The target is a DUF718 domain-containing protein from Alphaproteobacteria.

Target sequence: MAGFISTVRFLVKEECVDEFIRMHNSPDGINQKGIGIKQYMTQTGDRTFTWIGLFESEDQIAGLRPHLVGELDKIRDLLDEISSEVGLTDPASGPVIWTS

Starting minibinder sequence: SIEEYEKSFLSKLKEVATWYFSSKNWLREMKNYLRDWYEERKGKLTEEQRKFIEEVIKNADKILQEFRKEYEKYMKRRRRQ

Co-folded model of the target and the binder:
Amino acid sequence: MAGFISTVRFLVKEECVDEFIRMHNSPDGINQKGIGIKQYMTQTGDRTFTWIGLFESEDQIAGLRPHLVGELDKIRDLLDEISSEVGLTDPASGPVIWTS
Amino acid sequence: SIEEYEKSFLSKLKEVATWYFSSKNWLREMKNYLRDWYEERKGKLTEEQRKFIEEVIKNADKILQEFRKEYEKYMKRRRRQ
């Protein structure tokens, strides 16, 4: 059961949406190696996506954060800038305060 | 040019830092990430690039704290919209 959740919003270049989706569904693509967490990628608009990671604790994500940042390098060329202040990604994370 | 590299590096560093700001030990974690990243890649860099990154590492506390201040201003504006 997850005690900590992290999300990352992406804005994908219009011409790259199909490739972005393919990379996440391909055995040779991004995030295909098991790292002991449940992950989701959801499409929230035509070019907008949100990655969701379910972690046991903040300590678990702290240990995995360098790996997750490294996986981002595989898709940087597919992304548009969200804003000058945050760049290509818009992360948010926090402890789980309620679950059903 | 080296100037273009420096700007690109700092822009990417600022972006990566936003993944760390929610951590209680964010500054220590981010400095560890930067140092590890550099050690793993320094053999592939030019001398000018290594010198620049070593200067960034030396001044990491100041640089990363400024990135956080900029991020917090952005988050305040975003919240008000």

All structures and changes in binding described here are computed predictions, and none has been checked by measurement.

Binding with E15D/Y33R is predicted to worsen relative to the starting design. There, binder E15 in helix 1 forms a salt bridge with target R76 and a hydrogen bond to the backbone of target L88, while binder Y33 in helix 2 rests against target P66 and V69. The variant cannot be placed reliably on the target, so its contacts cannot show which substitution does the harm. The starting design is retained.

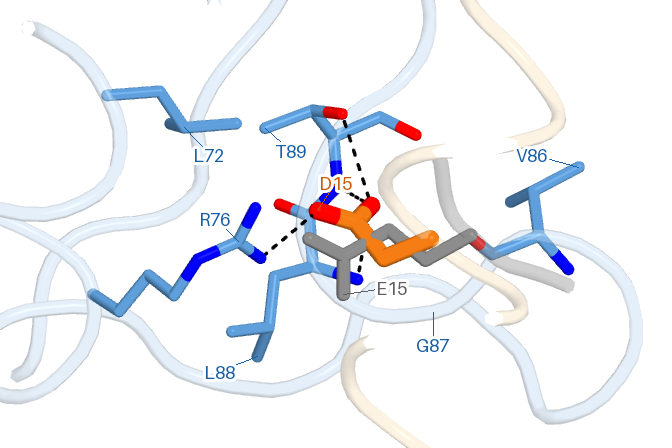
E15D is shown near target R76, L88 and T89, with the old side chain gray, the new one orange and target residues blue. Throughout, dashed lines are the polar contacts of just the one model drawn; the text counts only contacts that most of the models share.

Computed against the starting design, E15D alone is positive for binding. The shorter aspartate gives up the salt bridge with target R76 but nestles against the target loop at L88 and T89, hydrogen bonding to both backbones and to the T89 side chain. This fit seems to outweigh the lost bridge and some lost packing by binder Y71 and Y74. It also points to Y33R as the earlier liability, perhaps because arginine brings charge to a nonpolar patch. E15D is carried forward.

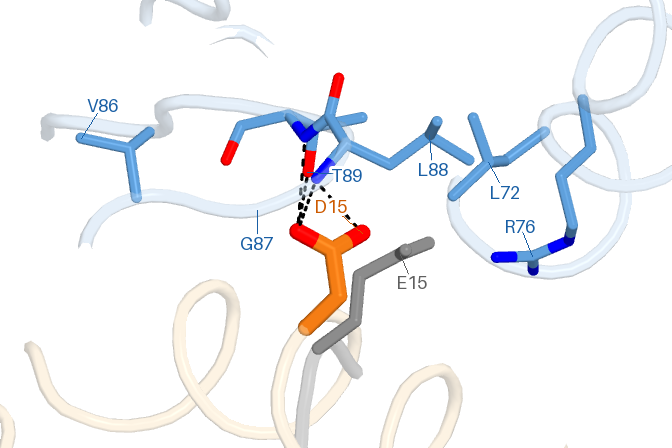
E15D is shown with target R76 and the loop from V86 to T89.

The predicted grip of the S11K/D15L/T18M/Y71I variant loosens sharply. In the best design so far, binder T18 lies against target P91, while binder S11 and Y71 only graze the target. Leucine cannot make the side-chain hydrogen bonds of binder D15, a plausible cause, but the substitutions come together and the modelled complex is unreliable. None is kept.

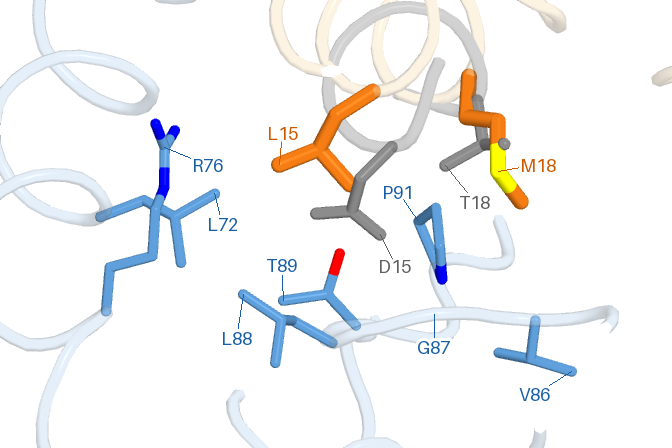
D15L and T18M are shown with target L88, T89 and P91.

Carrying K12N/M30L, the binder is predicted to bind better than the best design so far. Binder position 12 in helix 1 touches target R76 as either lysine or asparagine, so the neutral amide may help by taking a positive charge away from the arginine. Binder position 30 in helix 2 makes no lasting target contact before or after. Neither substitution can be credited alone, and both are carried forward.

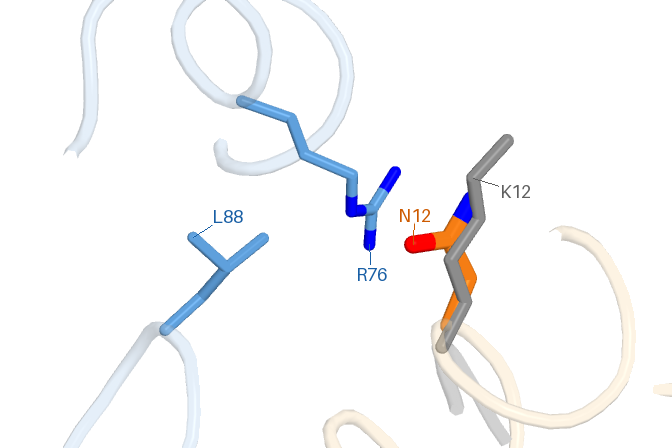
K12N is shown with target R76 and L88.

The computed binding call for T18Q is no appreciable change. In helix 1, glutamine keeps threonine's contact with target P91 and adds hydrogen bonds to the backbone of target V86 and T89, while binder D15 gains a salt bridge with target R76. New polar contacts may only repay the cost of shedding water and ordering a longer side chain. T18 stays.

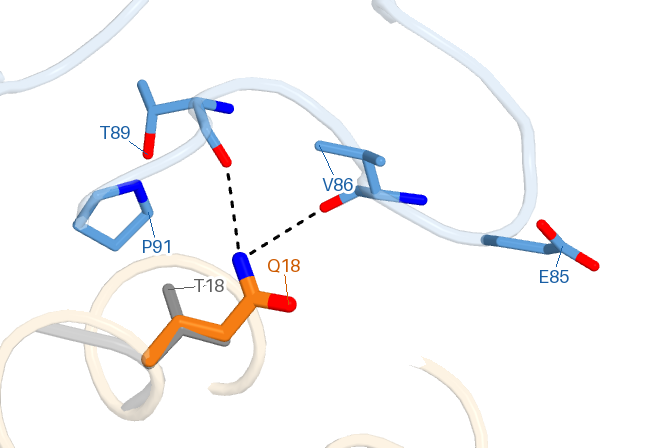
T18Q is shown with target V86, T89 and P91.

Binding with K44E is expected to hold about level. Neither side chain at this helix 2 position engages the target, which probably explains why reversing the charge matters so little. The substitution is not adopted.

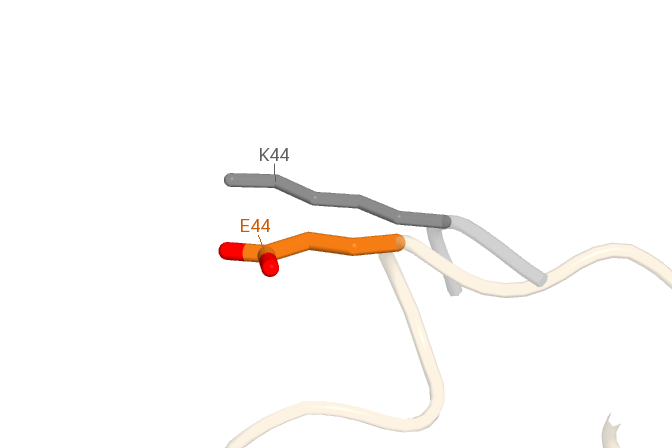
K44E is shown with no target residue close enough to draw.

Computed against the best design so far, S23Y/R41E/R77Y/R78F is strongly negative for binding. It removes the salt bridges from binder R41 to target D73 and from binder R77 to target E85. It also puts bulky rings at binder loop position 23, which skims target E58 and R65, and at binder position 78, near target R9. Lost charge pairing and crowding are both possible, but no dependable arrangement emerges to distinguish them. The variant is dropped.

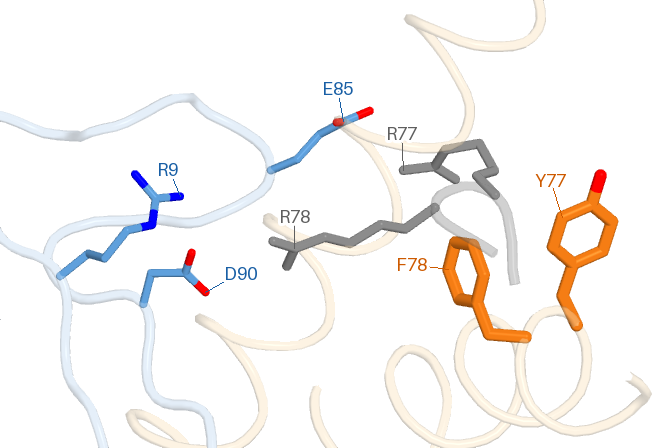
R78F and R77Y are laid onto the earlier design's pose, with target R9, E85 and D90.

The modelled grip of the D15E/V16I/W37Y/R77K variant loosens. Much is preserved: binder E15 still hydrogen bonds to the target loop, binder I16 still meets target V69, and binder K77 still pairs with target E85. However, binder position 37 loses a faint contact with target D73, and binder T18 leaves target P91. The longer side chains at 15 and 16 may seat helix 1 less well, though no substitution is isolated. None is retained.

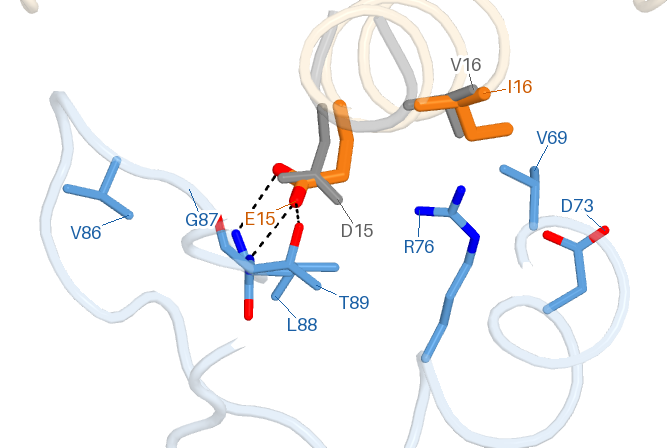
D15E and V16I are shown with target V69, L88 and T89.

Carrying D15E/S22D/Y33F/R77A, the binder is impaired in predicted binding relative to the best design so far. Binder E15 holds the target loop, binder D22 bonds to the backbone of target S93, and binder F33 covers target P66 as well as V69. Alanine, however, cannot keep the salt bridge with target E85, and binder N12 parts from target R76. This variant shares D15E with the previous one, but both also alter position 77, so the cause remains open. It is set aside.

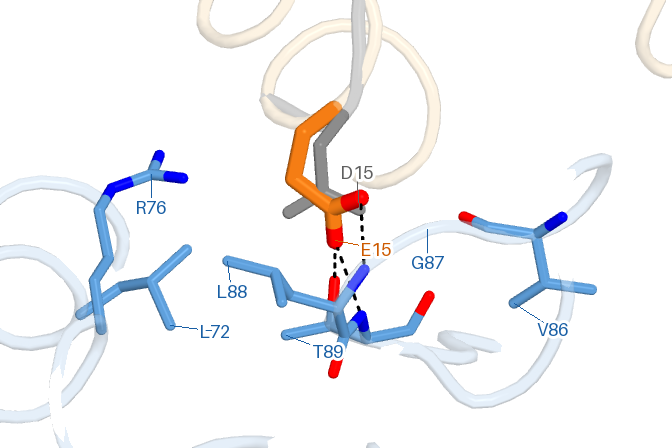
D15E is shown with target R76, L88 and T89.

The predicted binding call for T46S is essentially no change. This binder loop position has no persistent contact with the target as threonine or serine, so the methyl group appears dispensable. The best design so far stands.

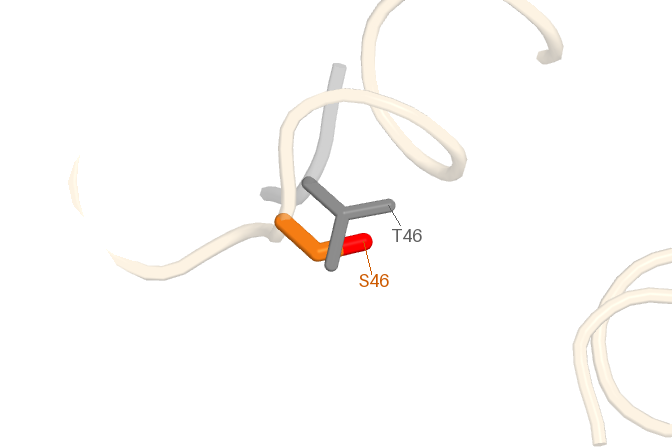
T46S is shown without target residues, as none lies near enough.

Binding with E6K/T18Q is predicted to hold roughly steady. Binder position 6 in helix 1 stays off the interface with either charge. Binder Q18 again reaches the backbone of target V86 and T89, and again brings no clear benefit. Neither substitution is taken up.

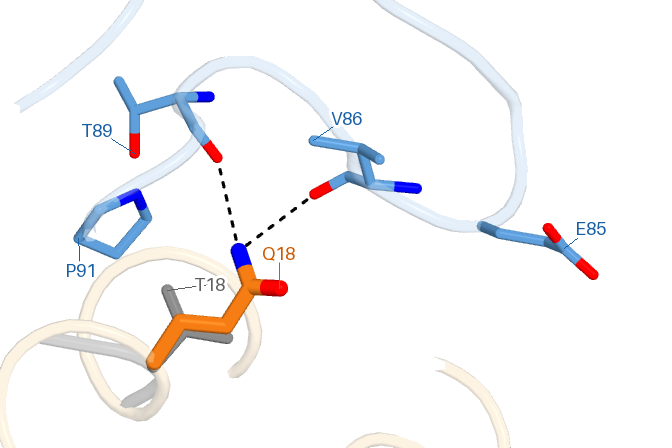
T18Q is shown beside target V86, T89 and P91.

Computed against the best design so far, S23E is negative for binding. Where serine in the binder loop only skims the target, glutamate lies against target A62 and R65 and forms a salt bridge with the latter. Meanwhile, binder E29 loses its own bridge to that arginine, and binder S22 loses its hydrogen bond to target S93. The new pair appears to displace existing contacts, so it need not be a net gain. S23 stays.

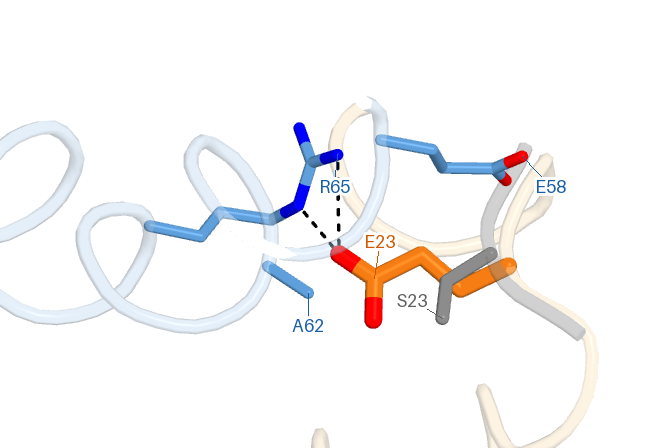
S23E is shown with target E58, A62 and R65.

The predicted grip of the R41Q variant neither tightens nor loosens appreciably. Glutamine in helix 2 gives up arginine's salt bridge with target D73 and makes no replacement contact, suggesting that this bridge contributes little. R41 is retained.

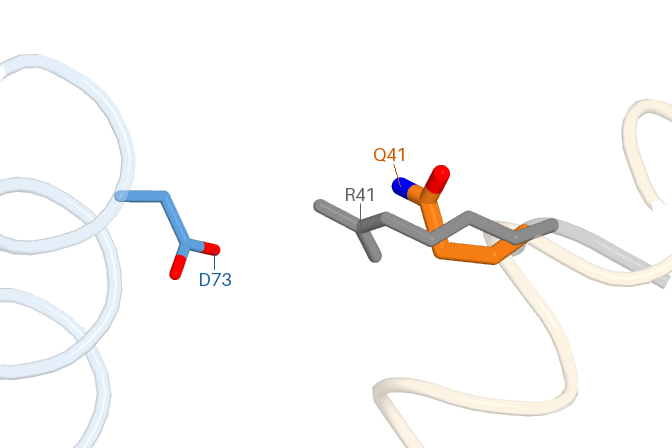
R41Q is shown with target D73.

Carrying Y20K/S23D/Y74E/R77H, the binder is predicted to bind far more weakly than the best design so far. Beforehand, binder Y20 leans on target R65, binder Y74 covers target E85 and V86, and binder R77 pairs with target E85. Lysine near that arginine and glutamate near that glutamate could both be repelled, although the variant's placement is too uncertain to confirm this. It is discarded.

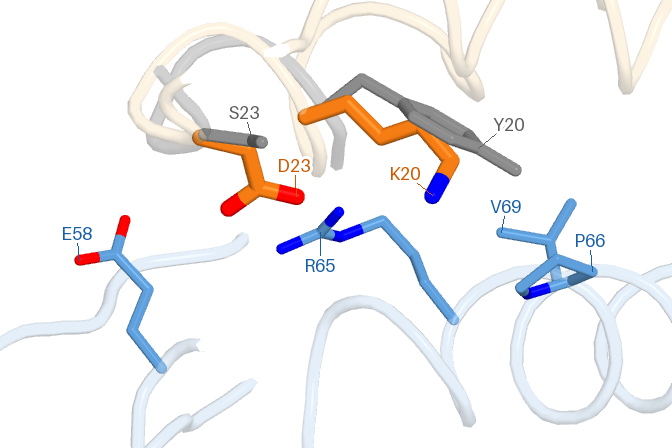
Y20K and S23D are laid onto the earlier design's pose, with target E58, R65 and P66.

The computed binding call for N32S is little or no change. This helix 2 position does not engage the target with either small polar side chain, and N32 stays.

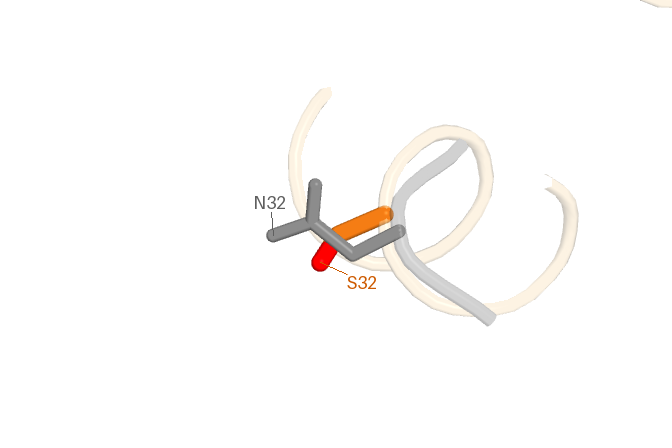
N32S is shown with no target residue in drawing range.

Binding with T18Q/E29D/Y33G/Y71R is predicted to improve, and the binder shifts on the target. Binder Q18 bonds to the backbone of target V86 and T89, while binder position 71 remains out of contact. Shortening binder residues 29 and 33 sacrifices the bridge to target R65 and the packing against target V69, and binder W19, S22 and Y74 also lose some contact.

In exchange, binder D36 meets target P66, and binder W37 covers target V69 and hydrogen bonds to target D73. Removing the ring at 33 may let helix 2 settle differently. T18Q was neutral alone, so the gain seems to need at least one of its companions. All four substitutions are carried forward.

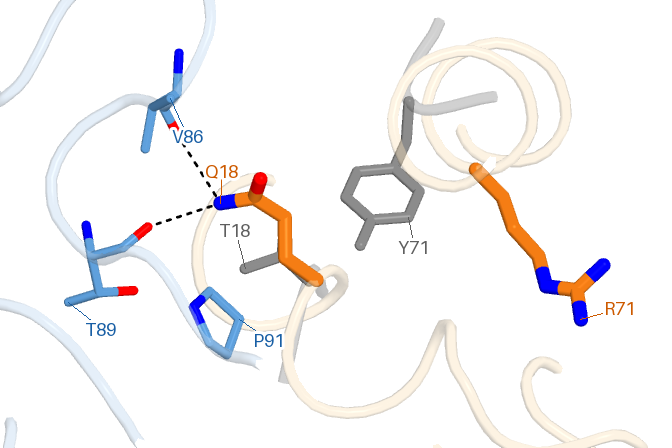
T18Q and Y71R are shown with target V86, T89 and P91.

Computed against this new best design, D15N/Q18N/S23A/R78K is strongly negative for binding. Binder D15 and Q18 both hydrogen bond to the target loop, whereas binder S23 and R78 make only glancing contacts. The substitutions look conservative, but neutralizing 15 and shortening 18 could undo that network. Without a trustworthy model of the complex this remains an inference, and none is kept.

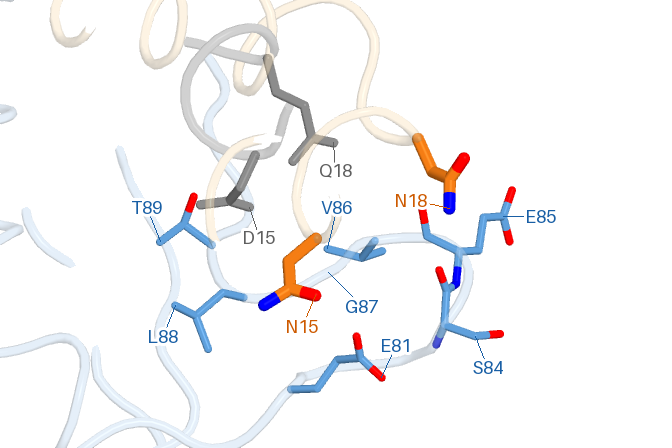
D15N and Q18N are laid onto the earlier design's pose, with target V86, L88 and T89.

The predicted grip of the L45F variant tightens. Neither leucine nor phenylalanine at this binder loop position holds a contact with the target, and binder R41 loses its bridge to target D73. The contacts do not explain the gain. L45F is kept.

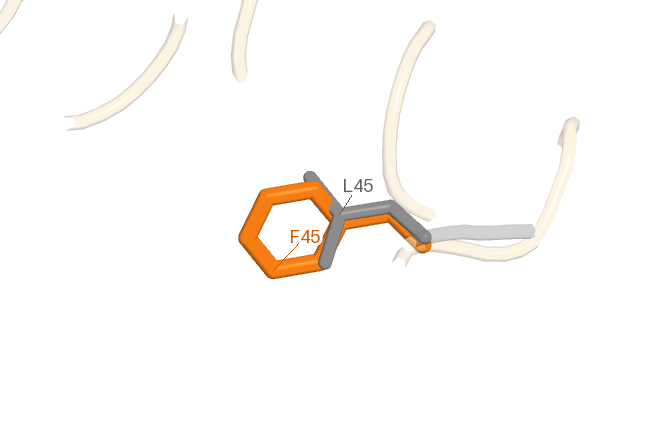
L45F is shown with no target residue near enough to include.

The best design overall carries K12N/E15D/T18Q/E29D/M30L/Y33G/L45F/Y71R. It is predicted to bind far better than the start, with a confidently modelled interface.

Final sequence: SIEEYEKSFLSNLKDVAQWYFSSKNWLRDLKNGLRDWYEERKGKFTEEQRKFIEEVIKNADKILQEFRKEREKYMKRRRRQ

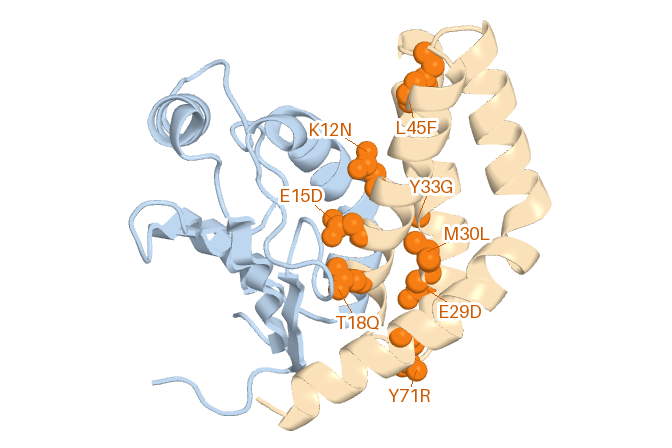
The whole final complex is shown with the target pale blue, the binder pale orange and side chains that differ from the start as orange spheres.

The predictions favor a binder that combines nonpolar packing with hydrogen bonds to the target's V86 to T89 loop. Aspartate at binder position 15 is the best-supported choice for that loop, with glutamine at 18 compatible but neutral alone. Binder W19, never varied, sits among target V8, L68, V69, L72 and P91. Binder V16 and W37 supply nonpolar cover for target V69, binder Y20 lays a ring against target R65, and neutral binder N12 sits beside target R76. In helix 3, aromatic Y74 meets target P91, while binder arginines 77 and 78 reach target E85 and D90.

The predictions disfavor arginine at binder position 33, although glycine is accommodated there, and glutamate at 23, which appears to compete for target R65. Less directly, since the evidence comes from combined substitutions, they argue against replacing binder D15 or R77 and against facing target R65 or E85 with a like charge.